Interviewer: The target is a DUF6894 domain-containing protein from Rhizobium rosettiformans, possibly just one domain of it, and the binder is a nanobody.

Target sequence: MFYFDIRTEVCTIPDVEGIFMPTADHAIREAQLAARDMVIEAIMRETAIDGTTIEVRDEAGNIVEAVPLTSVIKFGHPHSASGT

Starting nanobody: QVQLQESGGGLVQPGGSLRLSCAASGSFSFPIKRGWYRQAPGKQREQVATISVFGRINYADSVKGRFTISRDNAKNTVYLQMNSLKPEDTAVYYCNAQYITSDGSPGESWGQGTQVTVSS

The two are predicted to dock like this:
């Protein structure tokens, strides 16, 4: 069982329901996918994404990973595939 | 403030199908959880289906296998496909969104409701 808390600059929104996932790696990948969706929504609404982090927490309360929304953005060249 | 607009309700015969839609608009950073609730006359509002940004989907036991929640993030819209409708599904259906506001605070919004009537 893993929990996906959302930390913002003003509060932390706790996940009280949780989601069963077989491993921490599955939970981390799900948090990264959710962060991408959040970034897409923020871009569409022209709102800031800095200061928001998804904290993946296990059943014992340990944070197994923190996923800042900015961490899912790649700032490299979209054309880094060698001028194709 | 997020505004929710429902559509797709109506009168249908038992065994029929309807698809409800809920479009979200207004100022917010990101919806966390979207869902459908219903209230029949003389009853309390009950959860029908929810979908979270983290992939958690929940259905009431009375609708499992008949109703399907889905979302289209590009349209900021959540759908409820209702198949094999029964008279006990008759209710006002409300959509709900839980979201993060632009200042980072949690928010919640409800639609005004759409009537679904299942009758011969």
């Amino acid at each position: 069982m893993f929990y996906f808390d959302i930390r913002t600059e003003v509060c932390t929104i706790p996940d009280v329901e949780g989601i069963f996932m077989p491993t921490a790696d599955h939970a981390i990948r799900e948090a990264q996918l959710a962060a991408r969706d959040m970034v897409i929504e923020a871009i569409m609404r022209e709102t800031a994404i800095d200061g928001t982090t998804i904290e993946v927490r296990d059943e014992a309360g340990n944070i197994v990973e923190a996923v800042p929304l900015t961490s899912v953005i790649k700032f490299g060249h979209p054309h880094s595939a060698s001028g194709t | 403030q997020v505004q929710l607009q429902e559509s797709g309700g109506g009168l249908v015969q038992p065994g029929g199908s309807l698809r409800l839609s809920c479009a979200a608009s207004g100022s917010f950073s990101f919806p966390i959880k979207r869902g459908w609730y219903r209230q029949a006359p003389g009853k309390q509002r009950e959860q029908v289906a929810t979908i979270s940004v983290f992939g958690r989907i929940n259905y009431a036991d009375s609708v499992k296998g008949r109703f399907t929640i889905s979302r289209d993030n590009a349209k900021n819209t959540v759908y409820l496909q209702m198949n094999s409708l029964k008279p006990e599904d008759t209710a006002v259906y409300y959509c709900n969104a839980q979201y993060i506001t632009s200042d980072g605070s949690p928010g919640e919004s409800w639609g005004q409701g759409t009537q679904v009537t299942v009758s011969s």

What does the site look like?

Designer: It combines hydrophobic strand residues, including F4 and I6, a helical surface bearing M38, E41 and R45, and loops with both nonpolar and acidic side chains. Numbering is sequential along each chain, with no antibody scheme. All structures and binding effects here are predictions, not experimental findings. Each design is compared with the baseline, the best so far.

Interviewer: Take the binder substitutions Y99W and D103G together: gain, loss, or wash?

Designer: A predicted wash. In CDR3, neither aromatic residue at 99 holds a steady contact, and position 103 only grazes target V10 either way. Binder I100 loses contact with target I6, and the starting design remains the baseline.

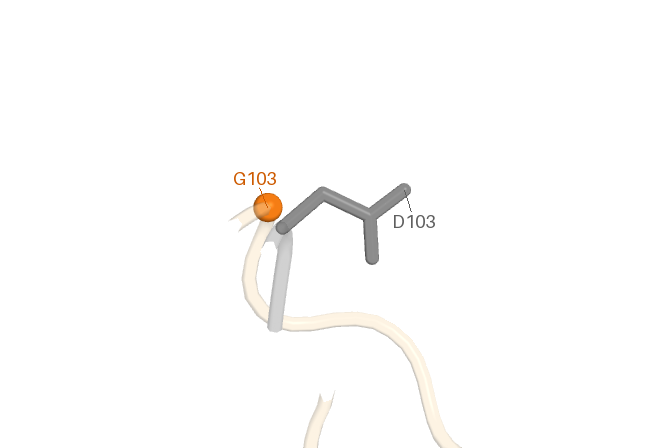
D103G, with no target residue near enough to draw; close-ups show old side chains in gray, new ones in orange and target residues in blue. Only one of the repeated predictions is pictured each time, with dashes for its possible hydrogen bonds; some don't hold up in repeat predictions, and the text doesn't count them.

Interviewer: Does binding get better or worse with F28P plus R56K?

Designer: Most likely neither, by prediction. Proline keeps the contact with target R45 and adds T47. Lysine gives up arginine's salt bridge to target E17, while binder N58 gains a hydrogen bond to that glutamate. The pair could conceal opposing effects, and it is set aside.

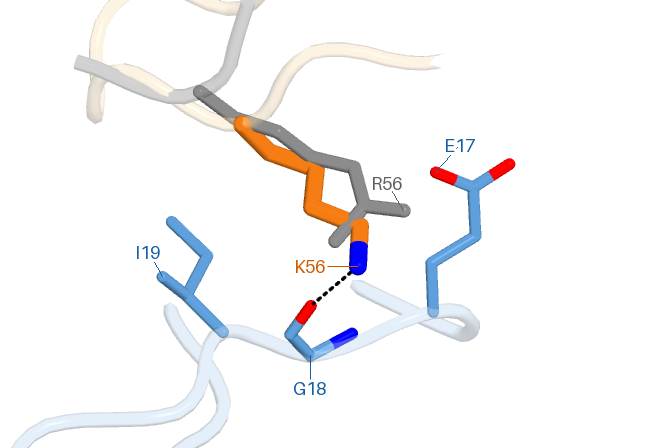
R56K beside target E17, G18 and I19.

Interviewer: Does S29A weaken or strengthen the grip?

Designer: Neither, the modelled grip is essentially unchanged. This CDR1 serine only brushes target E41, A42 and T47, and alanine still brushes the last two. The hydroxyl seems to contribute little in this baseline.

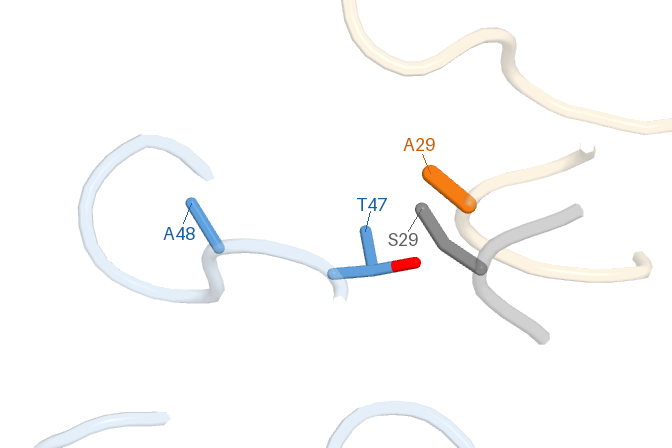
S29A near target T47 and A48.

Interviewer: After I100L, does binding go down?

Designer: No, it is predicted to stay level. Leucine keeps this CDR3 position against target T8 and I13 but no longer reaches I6. That suggests the patch tolerates a differently branched hydrophobic side chain.

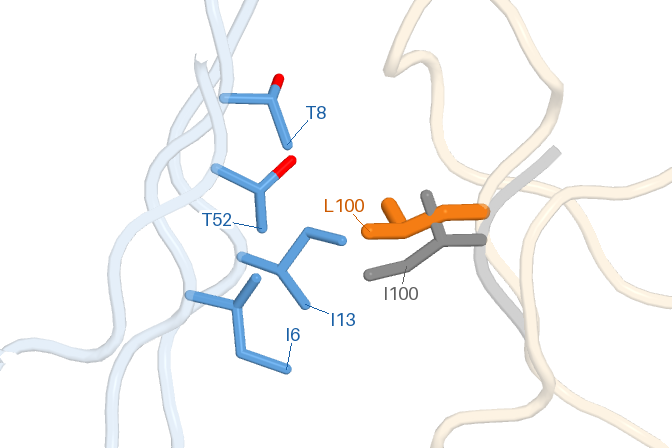
I100L with target I6, T8, I13 and T52.

Interviewer: Say whether F28I raises binding.

Designer: It doesn't; computed binding is flat. The phenylalanine in CDR1 rests against target R45, whereas isoleucine only skims R45 and E41. Aromatic rings often pair well with arginine, but this one appears dispensable.

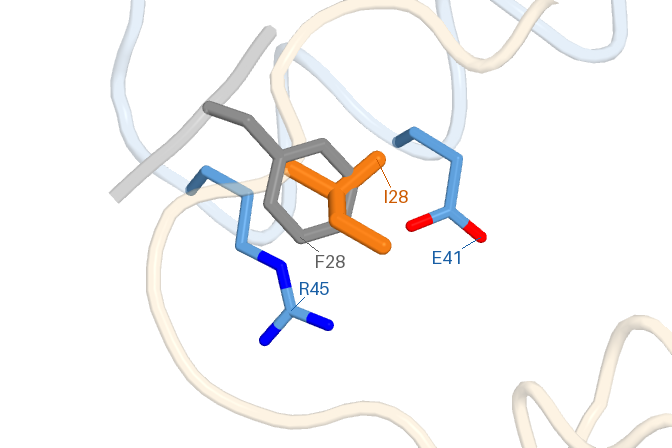
F28I beside target E41 and R45.

Interviewer: A quick check on P31I: gain, loss, or wash?

Designer: A predicted gain, and it becomes the baseline. Proline lies against target E41, while isoleucine makes a backbone hydrogen bond to it. Replacing proline frees a backbone NH and relaxes a constraint on CDR1, which may explain the benefit.

Elsewhere, binder S29 and S102 engage target T47, and binder P106 meets target C11. Binder R71 loses its salt bridge to target D37, and binder I100 leaves target I6, so the effect extends beyond one bond.

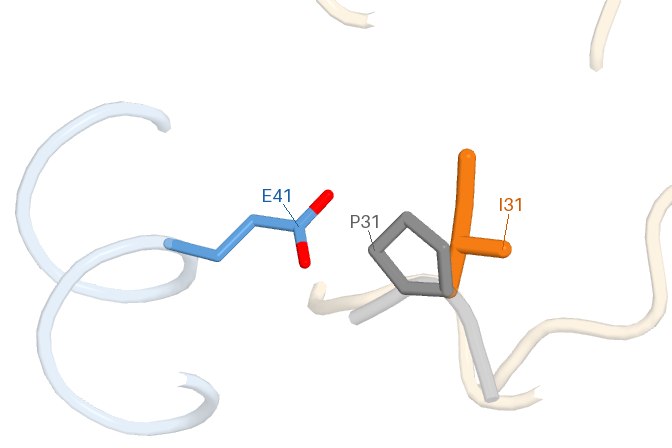
P31I beside target E41.

Interviewer: Is binding better or worse with D103S?

Designer: Most likely neither, the predictions say. Serine, like aspartate, hardly reaches target V10, so the charge on this part of CDR3 seems unimportant. Binder I100 regains target I6 without an evident benefit.

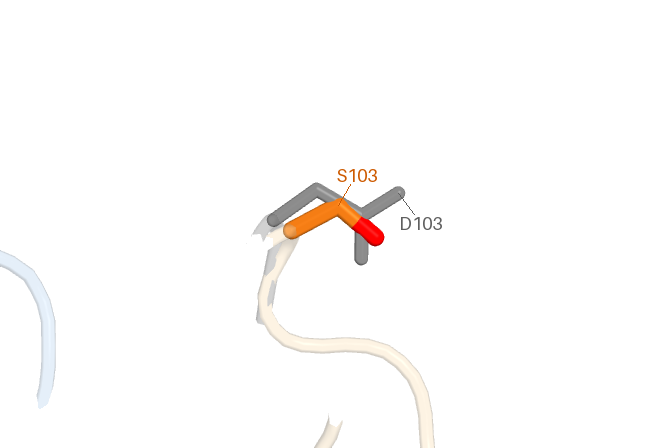
D103S, with no target residue close enough to show.

Interviewer: And does D103A loosen or tighten the hold?

Designer: Neither, the expected hold is about the same. Alanine also sits at the fringe of target V10. Nearby contacts shuffle, with binder F30 trading target E41 for A42 and binder S102 leaving target T47, but the baseline still carries only P31I.

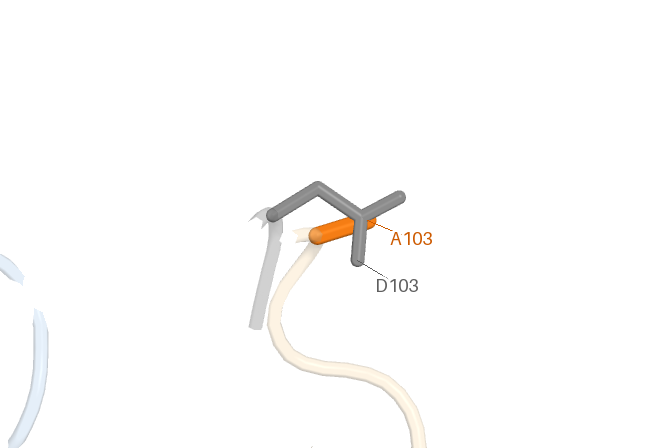
D103A, with no target residue within drawing range.

Interviewer: Does binding drop with F30M?

Designer: No, it stays level in the model. The CDR1 phenylalanine nestles against target M38, E41, T52 and L69, and methionine keeps all but T52. A flexible hydrophobic chain apparently stands in adequately for the ring.

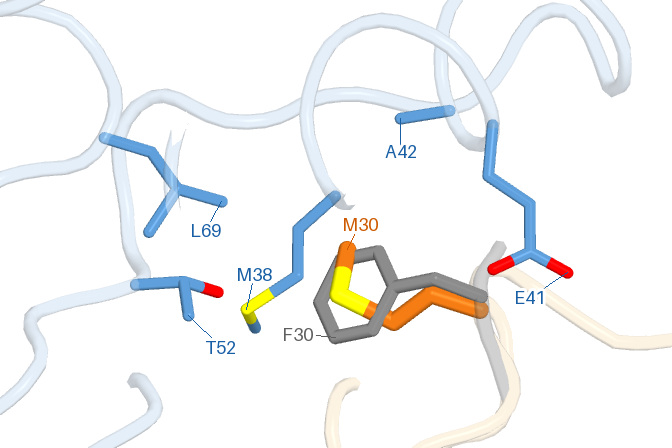
F30M among target M38, E41, A42, T52 and L69.

Interviewer: Tell me whether Q98G raises binding.

Designer: It doesn't; predicted binding is flat. Neither residue at this CDR3 position has a lasting contact with the target. Binder S102 slips off target T47 at no apparent cost.

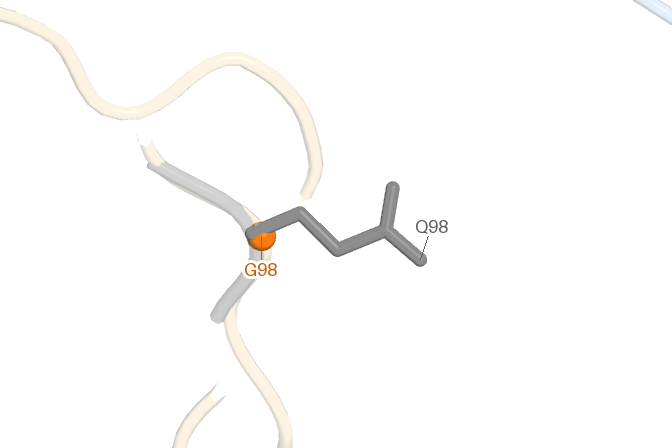
Q98G, with no target residue near enough to appear.

Interviewer: Is N58M a gain, a loss, or a wash?

Designer: A wash, as computed. Asparagine and methionine both make only glancing contact with target E17, so the extra hydrophobic surface in CDR2 probably finds nothing to bury against.

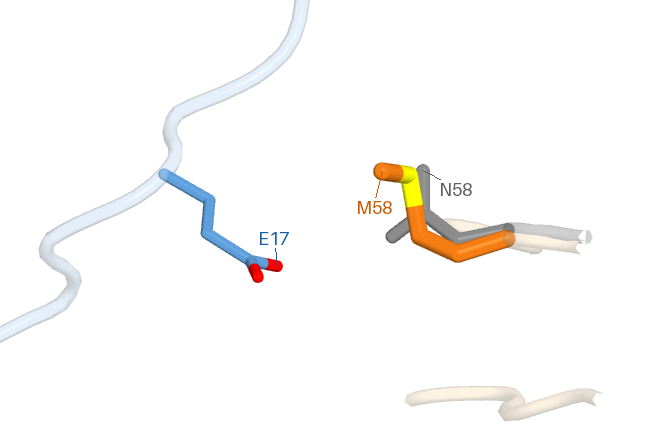
N58M near target E17.

Interviewer: With G26L and R56S together, does binding get worse or better?

Designer: Worse, most likely, according to the prediction, so both are dropped. Leucine in CDR1 loses glycine's backbone hydrogen bond to target R45. Serine in CDR2 keeps the bond to the backbone of target G18 and the contact with I19, but loses the E17 salt bridge. Binder S29 and S102 also let go of target T47. Either substitution, or both, could be responsible.

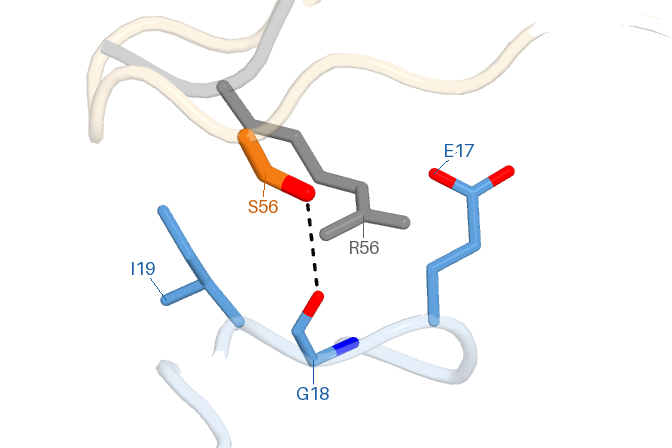
R56S beside target E17, G18 and I19.

Interviewer: Does R56K alone weaken or strengthen the grip?

Designer: It strengthens the predicted grip and joins P31I in the baseline. Lysine retains the hydrogen bond to target G18's backbone and the packing against I19, yet loses the E17 salt bridge and adds nothing. The contacts don't explain this gain. The earlier neutral design with R56K included F28P and lacked P31I, so context may matter.

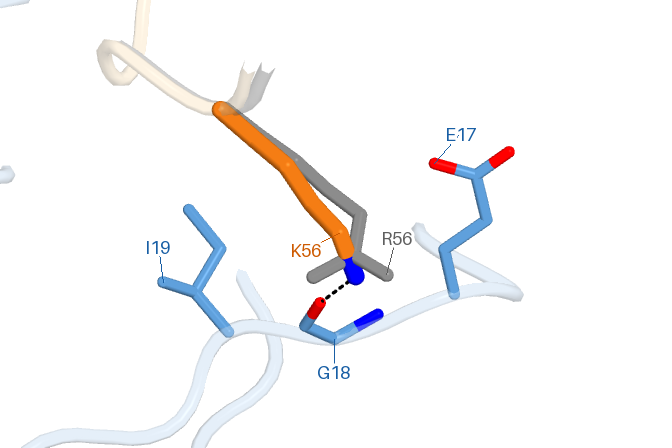
R56K with target E17, G18 and I19.

Interviewer: After F54N, does binding go down?

Designer: Yes, it is predicted to go down, so phenylalanine stays. Its ring reaches from CDR2 into a hydrophobic cluster of target F4, I6, A34 and I54. Asparagine keeps only F4 of those, while touching target I19 and hydrogen bonding to D15. Binder I32 also loses target I6. A new polar bond probably cannot repay the loss of so much nonpolar packing.

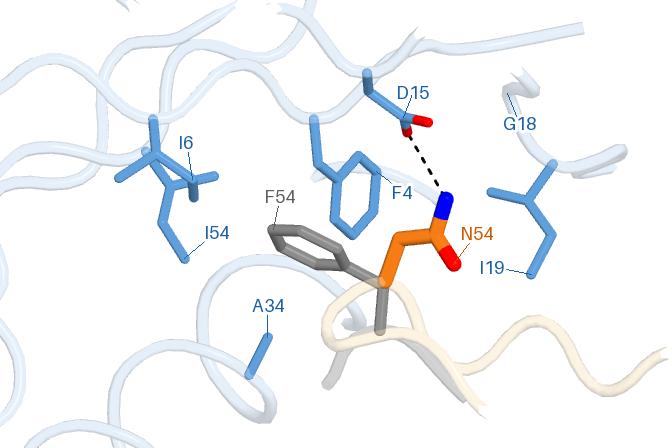
F54N among target F4, I6, D15, I19, A34 and I54.

Interviewer: Say whether S102V improves binding.

Designer: It doesn't; modelled binding is flat. Serine in CDR3 sits against target T47, which valine merely grazes. Hydrogen bonds from binder S29 to target T47 and from binder I31 to target E41 disappear too, a caution against crediting the P31I gain to those bonds alone.

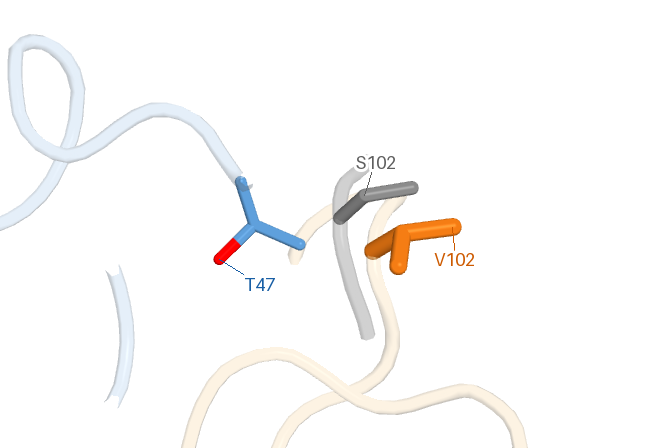
S102V beside target T47.

Interviewer: What about G26K: gain, loss, or wash?

Designer: A predicted loss, so glycine stays. Its backbone hydrogen bond to target R45 vanishes, and lysine finds no steady partner. Binder S29 and I31 lose their hydrogen bonds, and binder V53 leaves target M38. Since the design with leucine here also loses the R45 bond, glycine may allow a backbone shape or close approach that larger residues disturb, whatever their charge.

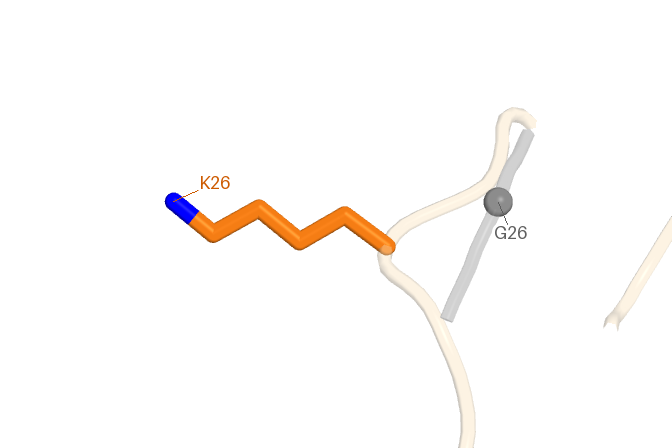
G26K, with the old binder laid onto the new pose and no target residue close enough to draw.

Interviewer: Does F30H make binding worse or better?

Designer: Better, most likely, and on that prediction it enters the baseline. Histidine keeps the packing against target M38, T52 and L69, gives up E41, and adds a hydrogen bond to D50. A ring with polar nitrogens plausibly suits a nonpolar patch edged by an acid, offering a bond that phenylalanine and methionine cannot.

Binder S29 also switches its hydrogen bond from target T47 to D50, and binder K56 forms a salt bridge with target E17, although binder I31 loses its bond to target E41.

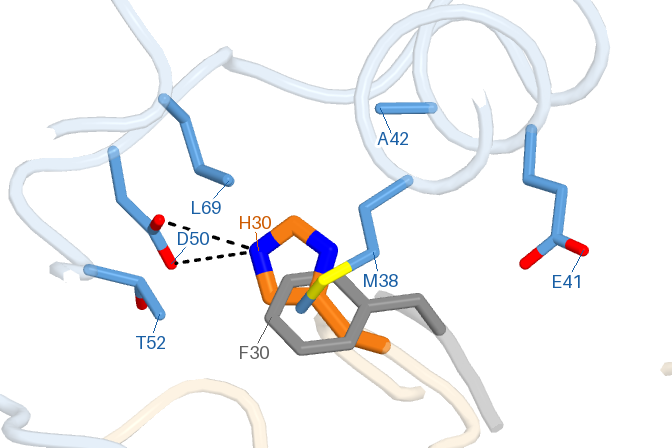
F30H among target M38, E41, A42, D50, T52 and L69.

Interviewer: With K33T and S105W together, does binding fall?

Designer: No, predicted binding goes up instead, and both are kept. In CDR1, lysine only brushes target E17 in this baseline, and threonine makes no stable contact. In CDR3, serine scarcely reaches target V10, whereas tryptophan lies against V10 and C11. Binder R34 gains a salt bridge to target E41, while binder I32 loses target I13. Covering that nonpolar loop with a large ring is a plausible reason for the gain, but neither substitution is seen alone.

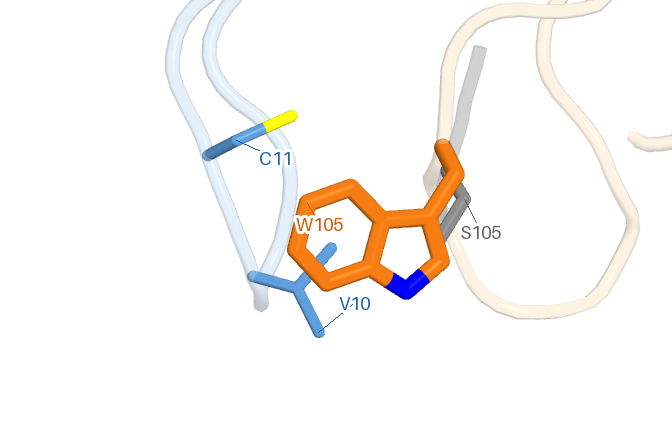
S105W beside target V10 and C11.

Interviewer: Which design comes out best overall?

Designer: The one carrying F30H, P31I, K33T, R56K and S105W. It is predicted to bind far better than the starting nanobody, and its interface is modelled with confidence.

Final sequence: QVQLQESGGGLVQPGGSLRLSCAASGSFSHIITRGWYRQAPGKQREQVATISVFGKINYADSVKGRFTISRDNAKNTVYLQMNSLKPEDTAVYYCNAQYITSDGWPGESWGQGTQVTVSS

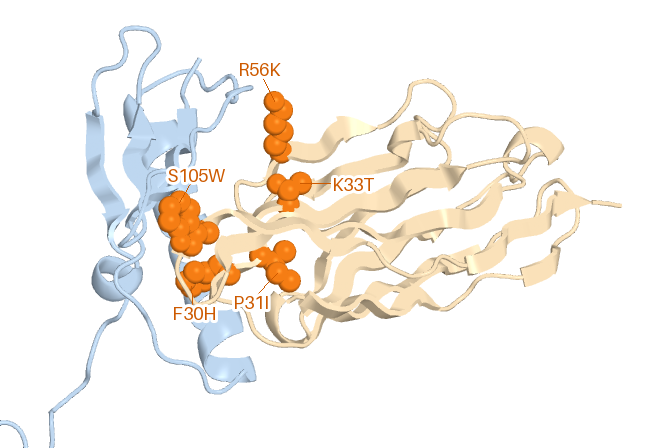
The final complex, with the target pale blue, the binder pale orange and side chains that differ from the start as orange spheres.

Interviewer: So what does this target want from a binder?

Designer: The predictions favor a hydrophobic center with polar bonds around it. Binder F54 supplies a large nonpolar ring for target F4, I6, A34 and I54, flanked by binder I32 and V53. At binder position 30, they favor histidine, which both packs and bonds to target D50. They also prefer glycine at 26, isoleucine over proline at 31, and, in that setting, lysine at 56 beside target E17, G18 and I19.

In CDR3, isoleucine or leucine at 100 suits target T8 and I13, and tryptophan at 105, favored together with binder T33, covers target V10 and C11. Binder R34 and R71 pair with target E41 and D37 in the final model, though neither is tested by substitution.

The changes tried at binder positions 28, 29, 58, 98, 99, 102 and 103 make little computed difference. What the predictions advise against is a bulky residue at 26 or a small polar one at 54, even one that brings a new hydrogen bond.